Tuning a nanobody against a rust fungus protein

The starting design is a 122-residue nanobody that lies across the strands of its target, using all three of its binding loops (CDRs) and part of its framework. The target is the reverse transcriptase/retrotransposon-derived protein RNase H-like domain-containing protein of Austropuccinia psidii MF-1, possibly just one domain of it. Every structure and binding outcome here is a computer prediction, with nothing measured at the bench.

Target sequence: MTVDRVKAFDSLTEALTTAPLLLMPDFKLPFKLYIEASGDGLGAALHQAQIINDKSVEGPICFISRQIKPTEAIYGASQMACLCLVWALEKLNYFLEGCVFEVITDCTAVK

Starting nanobody: QWQLVESGGGLVQAGGSLRLSCTASGFTFSSAYMGWYRQTAGNEREWVAFILPGGSPHYADSVKGRFTISRDNAKNTVYLQMNSLKPEDTAVYYCAASYSGPGGDIGYREYWGQGTPVTVSS

This is the structural model for those sequences.
């Protein structure tokens, strides 16, 4: 097991013991990836809807964020959105590789 | 050192409204994911809404159109405006915060408030 796999496993185990509202991922079900790019940073939240007691219940799996680099501050809106998506997909590859997922961005207008 | 304090819960008749507040201290609020969760007796906590650091709100289907989450970074406060309340909204509502560590690592730790009870009578 590589150092990265051991670190990821330990982080997931710790989350399950200290933050009980994070759902265990079900890799047979679709994920929902919420992303946001702003002037100060990139953010992503990974959720999943699961069947619990015969009801579809959505809950969080994990969150990531980072600050914008100085070289990124000059990007346009389309570039920043693309950057955010690529970054989130790379960081969350463990969950999303080979899985169905929906990308969701907030917008006051219909997407 | 980290602290989340909820307020605004109470008893309300069906169809009524409440506004929950959650004030944060001890962390950089403007970079945190803030959310509201609720729990009924004998059940798991369920996600109600969350708001991304830049202000993008998202809602569970059961509350979409009735609840509004917002944040005021100057006051380190997140709000949940709950309208058209139903008896099934009766629960203890918890504020939660999460964020990545330095370097953008996956955020797996969440901080919780003590909860504020909401009762919706029929």
């Amino acid at each position: 097991m590589t150092v990265d796999r051991v670190k990821a496993f330990d982080s997931l185990t710790e989350a399950l013991t200290t933050a009980p509202l994070l759902l265990m991922p079900d890799f047979k079900l679709p994920f929902k990836l919420y992303i946001e790019a702003s002037g100060d940073g990139l953010g992503a939240a990974l959720h999943q809807a699961q069947i619990i007691n015969d009801k579809s219940v959505e809950g969080p799996i994990c969150f990531i964020s980072r600050q914008i680099k100085p070289t990124e501050a000059i990007y346009g809106a389309s570039q920043m959105a693309c950057l955010c998506l690529v970054w989130a997909l790379e960081k969350l590859n463990y969950f999303l590789e080979g899985c169905v997922f929906e990308v969701i961005t907030d917008c006051t207008a219909v997407k | 050192q980290w602290q989340l304090v909820e307020s605004g819960g109470g008893l309300v008749q069906a169809g009524g409204s409440l506004r929950l507040s959650c004030t944060a201290s001890g962390f950089t609020f403007s970079s945190a994911y803030m959310g509201w969760y609720r729990q009924t007796a004998g059940n798991e906590r369920e996600w109600v809404a969350f708001i991304l650091p830049g202000g993008s709100p998202h809602y569970a289907d059961s509350v979409k159109g009735r609840f509004t989450i917002s944040r005021d970074n100057a006051k380190n406060t997140v709000y949940l405006q709950m309208n058209s309340l139903k008896p099934e909204d009766t629960a203890v509502y918890y504020c939660a915060a999460s964020y990545s560590g330095p370097g953008g690592d996956i955020g797996y730790r969440e901080y919780w408030g003590q909860g504020t009870p909401v009762t919706v009578s029929s």

Numbering runs sequentially along each chain, without an antibody scheme. In CDR1, Tyr33 rests against target Gly43, Ala45 and Phe63. In CDR2, Phe50 and His58 meet target Tyr34, while Leu52 touches target Glu36 and the backbone of residues 54 to 56 hydrogen-bonds to it. CDR3 runs along target residues 62 to 65, and framework Tyr37, Arg45 and Trp112 gather around target Leu21.

Each nanobody mutant is made from, and compared with, the parent sequence, meaning the best design so far.

What does Pro57Leu do in CDR2? It is predicted to be harmless, but brings no gain and is not kept. Proline only grazes target Asp106, and leucine finds no lasting partner. The nanobody shifts, gaining framework contacts while losing the hydrogen bond from Gly54 to target Glu36.

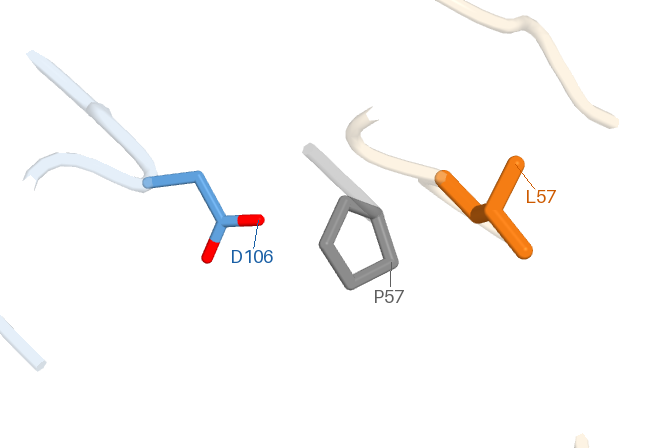
Pro57Leu near target Asp106, with the old side chain gray, the new one orange and target residues blue. Only one of the repeated predictions is pictured each time, with dashes for its possible hydrogen bonds; the description keeps to bonds found in a majority of the models.

Can CDR3 accommodate Gly107Lys? The mutant ranks about the same, so the parent sequence stays. Glycine's backbone hydrogen bond with target Phe63 disappears as the pose moves, and lysine holds on to nothing, suggesting that this bond is dispensable.

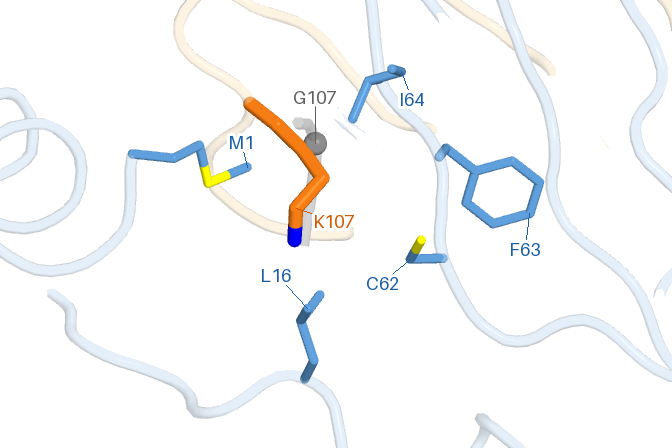
Gly107Lys near target Cys62, Phe63 and Ile64, with the old binder laid onto the new pose.

What about Tyr33Ile in CDR1 with Leu52Lys and Pro53Lys in CDR2? The modelled interaction gets far weaker, and no reliable pose emerges. Removing the ring beside target Phe63 may cost more than lysines near acidic target Glu36 can repay, though the effects cannot be separated.

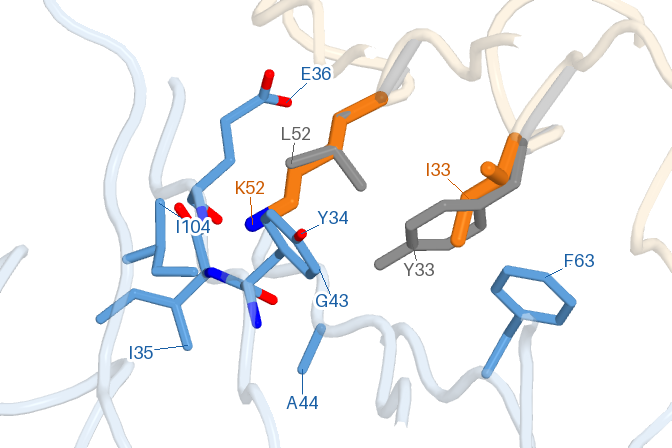
Tyr33Ile and Leu52Lys, overlaid on the earlier pose near target Glu36 and Phe63.

How does Leu52Ile fare alongside Asp105Arg and Gly107Arg in CDR3? The mutant ranks far worse and cannot be placed with confidence. The original residues touch target Glu36 and the area around target Phe63. Since lysine is tolerated at 107, positive charge there seems unlikely to be the whole explanation.

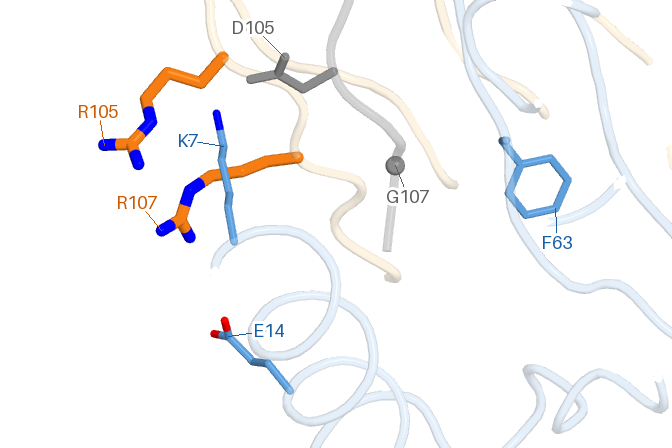
Asp105Arg and Gly107Arg, overlaid on the earlier pose with target Lys7, Glu14 and Phe63.

Does Ser98Asp, in CDR3, matter on its own? It is predicted to diminish binding greatly, leaving the pose uncertain. Serine sits against target Phe63. Burying a charge beside that nonpolar ring is probably costly, because aspartate would have to give up its surrounding water.

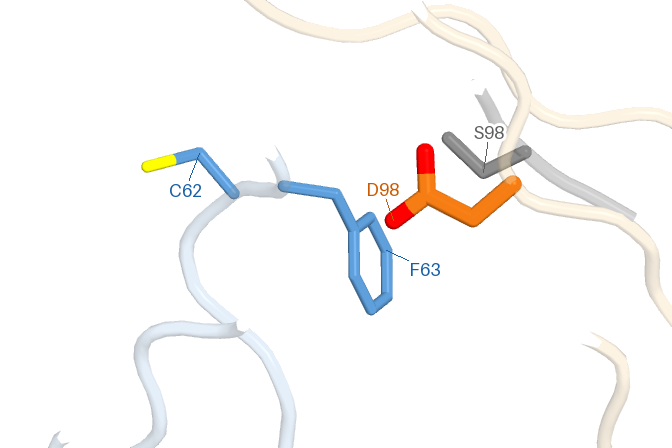
Ser98Asp, overlaid on the earlier pose beside target Cys62 and Phe63.

What happens when Leu52Ile and Pro57Lys join Glu110Val in CDR3? The combination is predicted to be very harmful, with no dependable pose. In the parent sequence, Leu52 meets target Glu36 and Glu110 meets target Leu22, so separate patches are disturbed at once and no single change can be blamed.

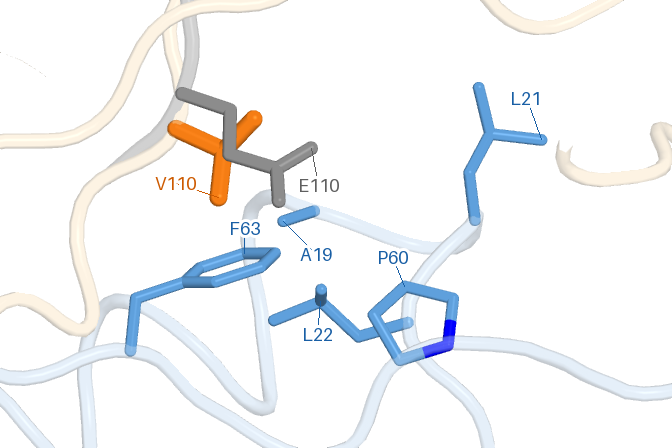
Glu110Val with target Ala19, Leu21 and Leu22.

How about Ser31Thr in CDR1 with Gly104Thr and Ile106Trp in CDR3? This mutant ranks far worse, and its placement is unclear. Ser31 and Gly104 hardly reach the target, but Ile106 nestles against target Cys62, Ile64 and Leu92. Tryptophan might be too bulky for that hydrophobic patch, although it is not tested alone.

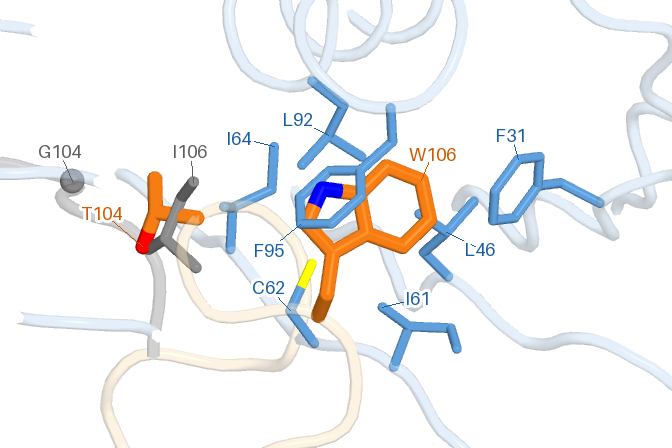
Ile106Trp and Gly104Thr, overlaid on the earlier pose near target Cys62, Ile64 and Leu92.

And Gly104Thr by itself? The modelled interaction gets weaker, less severely than with the triple change, and again lacks a trustworthy pose. Glycine merely brushes target Ile64, Ser65, Arg66 and Lys91, so contacts explain little. A branched side chain may alter the loop's shape.

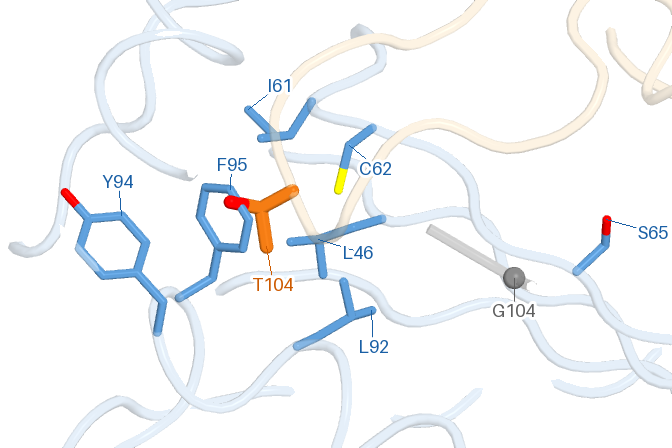
Gly104Thr, overlaid on the earlier pose with target Cys62, Ser65 and Leu92.

What comes of combining Leu52Ile, Ser56Leu and Ser98Arg? Predicted binding falls sharply, with no convincing arrangement of the complex. Ser56 hydrogen-bonds to target Glu36, and leucine removes its hydroxyl, while arginine brings bulk and charge beside target Phe63. Either could hurt, as could Leu52Ile, which is never isolated.

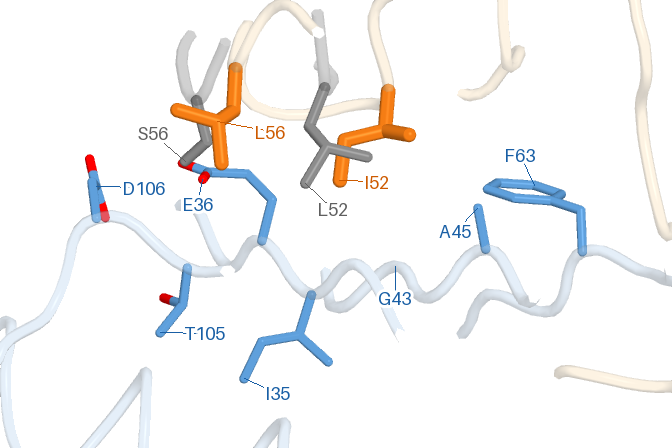
Ser56Leu and Leu52Ile with target Glu36, Phe63 and Asp106.

Does Gly54Arg in CDR2 make a difference? The ranking hardly moves, and glycine stays. Arginine keeps the backbone hydrogen bond to target Glu36 and leans against that residue and target Ser38 and Gly41. CDR3 gains contacts too, a reminder that more contacts need not mean stronger predicted binding.

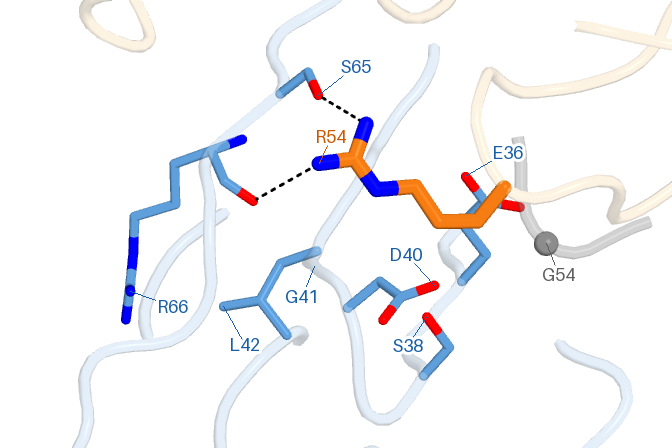
Gly54Arg with target Glu36, Ser38 and Gly41.

What does one extra methyl group do in Ser98Thr? It is predicted to boost binding, and this mutant becomes the parent sequence. Threonine touches target Phe63 more lightly than serine does and skims target Leu21 and Leu22. Meanwhile, binder Leu52 and Pro53 settle against target Phe63, so the benefit may be indirect.

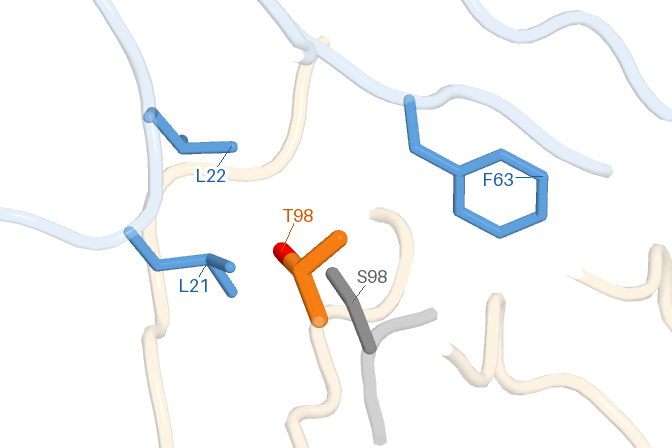
Ser98Thr with target Leu21, Leu22 and Phe63.

With Thr98 in place, how does Pro53Lys perform? It ranks worse and is dropped. Proline's contact with target Phe63 gives way to glancing encounters with nearby target residues, including Glu36 and Asp40. Opposite charges nearby apparently do not make up for proline's fit or rigidity.

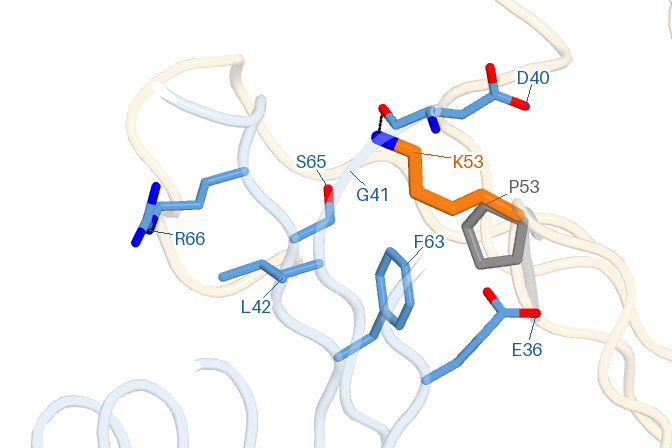
Pro53Lys with target Glu36, Asp40 and Phe63.

What if CDR2 gets an aromatic ring through Leu52Phe? The modelled interaction gets stronger, and the change is carried forward. Where leucine meets target Glu36 and Phe63, phenylalanine spreads over target Tyr34, Ile35, Glu36, Gly43 and Ala44. A flat ring plausibly suits the space left by the small glycine and alanine. Binder Tyr33 also trades contacts with target Ala45 and His47 for hydrogen bonds to the backbone of target Ala44 and Ile64, while Pro53 leaves target Phe63.

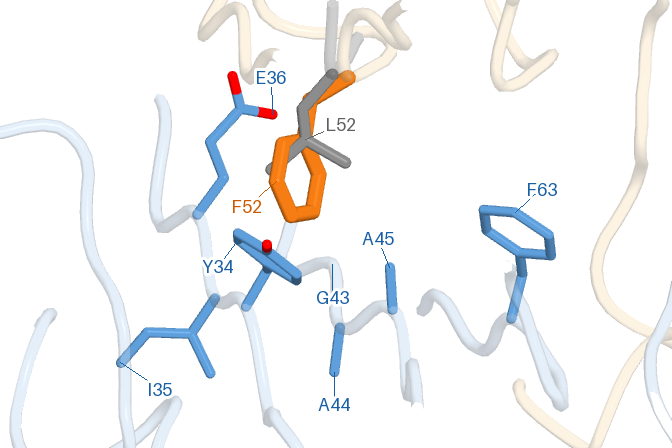
Leu52Phe with target Tyr34, Ile35, Glu36, Gly43 and Ala44.

How does CDR2 respond to Phe52Met, Gly54Ala and Pro57Leu together? The set is predicted to be harmful and is not kept. Methionine retains most of the ring's partners but misses target Gly43, and binder Ser100 loses target Ile64. Alanine preserves the backbone bond to target Glu36, and leucine makes no stable contact. The lost ring is a reasonable but unproven suspect.

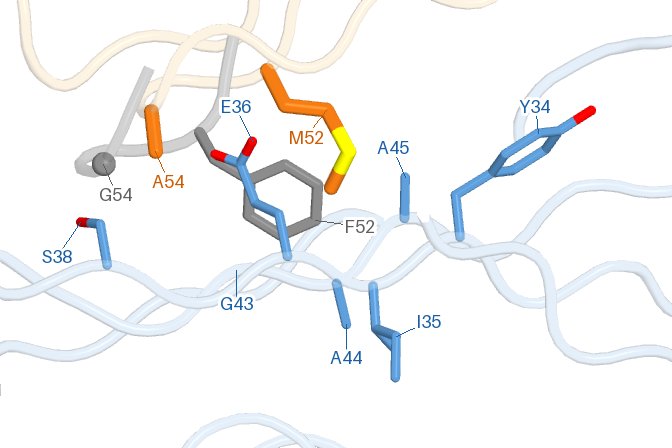
Phe52Met and Gly54Ala with target Tyr34, Glu36 and Gly43.

What is the effect of Tyr33Ser in CDR1? The mutant ranks far worse. Tyrosine lies against target Ala44, Phe63 and Ile64 while hydrogen-bonding to the target backbone. Serine maintains none of this, and the pose shifts. It still has a hydroxyl, but presumably lacks the necessary reach and surface.

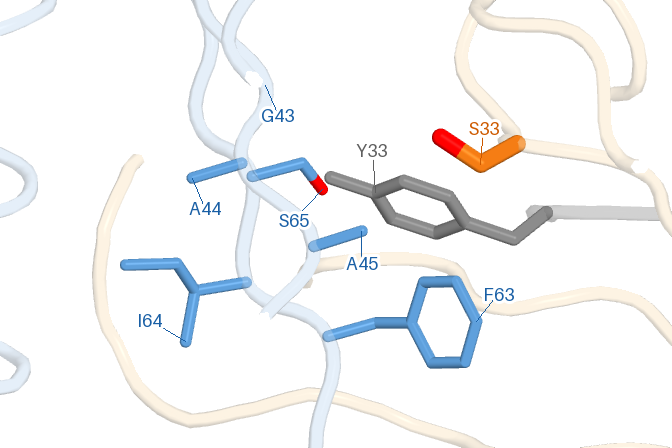
Tyr33Ser with target Ala44, Phe63 and Ile64.

Where does His58Tyr in CDR2 leave things? Predicted binding is essentially unchanged, so histidine remains. Both rings meet target Tyr34. Tyrosine also reaches target Ile104, a gain perhaps offset by the loss of a backbone hydrogen bond that the parent sequence now makes between Gly104 and target Ser65.

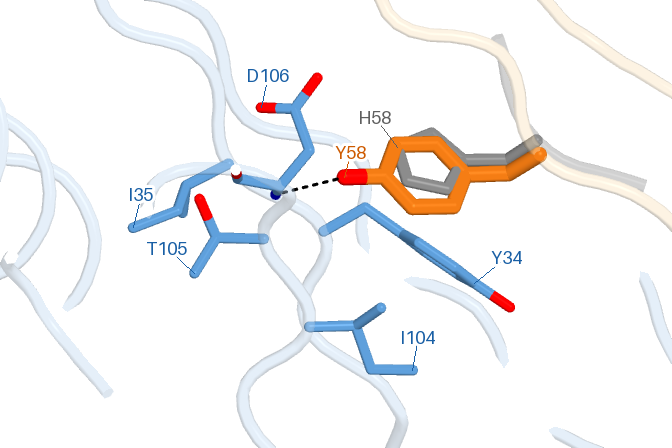
His58Tyr with target Tyr34 and Ile104.

What do Ser100Thr, Gly104Pro and Glu110Tyr do together in CDR3? They are predicted to be helpful, and all are kept. Thr100 retains contact with target Ile64 and a hydrogen bond to target Ser65, loses the bond to that residue's backbone, and adds contact with target Phe63. Pro104 gives up glycine's bond to target Ser65. Tyr110 rests on target Leu22, replacing glutamate's contact and hydrogen bond with target Leu21. A salt bridge from binder Asp105 to target Lys91 also goes. Better nonpolar contact or a stiffer loop may outweigh these polar losses, but no one change can take the credit.

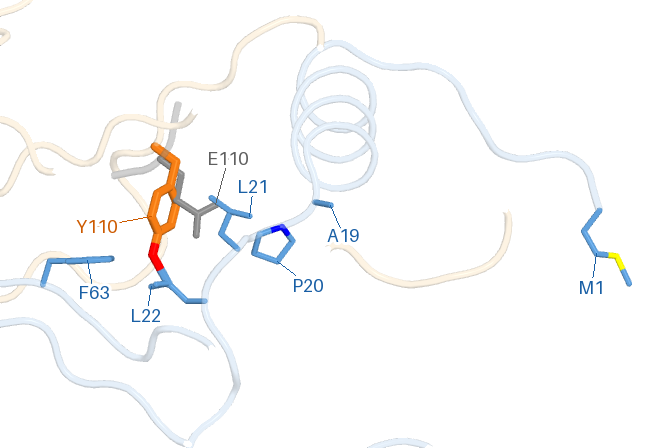
Glu110Tyr with target Ala19, Leu21 and Leu22.

That mutant is the best design overall. It carries Leu52Phe, Ser98Thr, Ser100Thr, Gly104Pro and Glu110Tyr, ranks far better than the start, and has a confidently predicted interface.

Final nanobody: QWQLVESGGGLVQAGGSLRLSCTASGFTFSSAYMGWYRQTAGNEREWVAFIFPGGSPHYADSVKGRFTISRDNAKNTVYLQMNSLKPEDTAVYYCAATYTGPGPDIGYRYYWGQGTPVTVSS

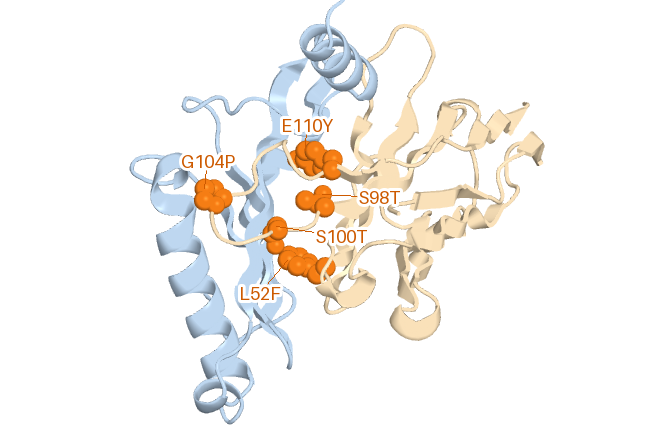
The final complex, with the target pale blue, the binder pale orange and side chains that differ from the start as orange spheres.

For this target, the predictions favor aromatic rings laid across its strands. The clearest cases are binder Tyr33, which combines contact with target Phe63 and hydrogen bonds to the target backbone, and Phe52, which covers target Gly43 and Ala44. Binder Phe50 and a histidine or tyrosine at 58 meet target Tyr34, while the Gly54 to Ser56 backbone holds target Glu36. Beside target Phe63, the favored side chains are small and uncharged, with threonine at 98 and, less certainly, at 100. Binder Tyr37, Tyr110 and Trp112 cover the greasy loop at target Leu21 and Leu22, though none is tested alone.

The predictions argue against shrinking Tyr33, or placing aspartate at 98, lysine at 53 or threonine at 104. Added positive charge never improves the ranking in these mutants, even close to acidic target Glu36.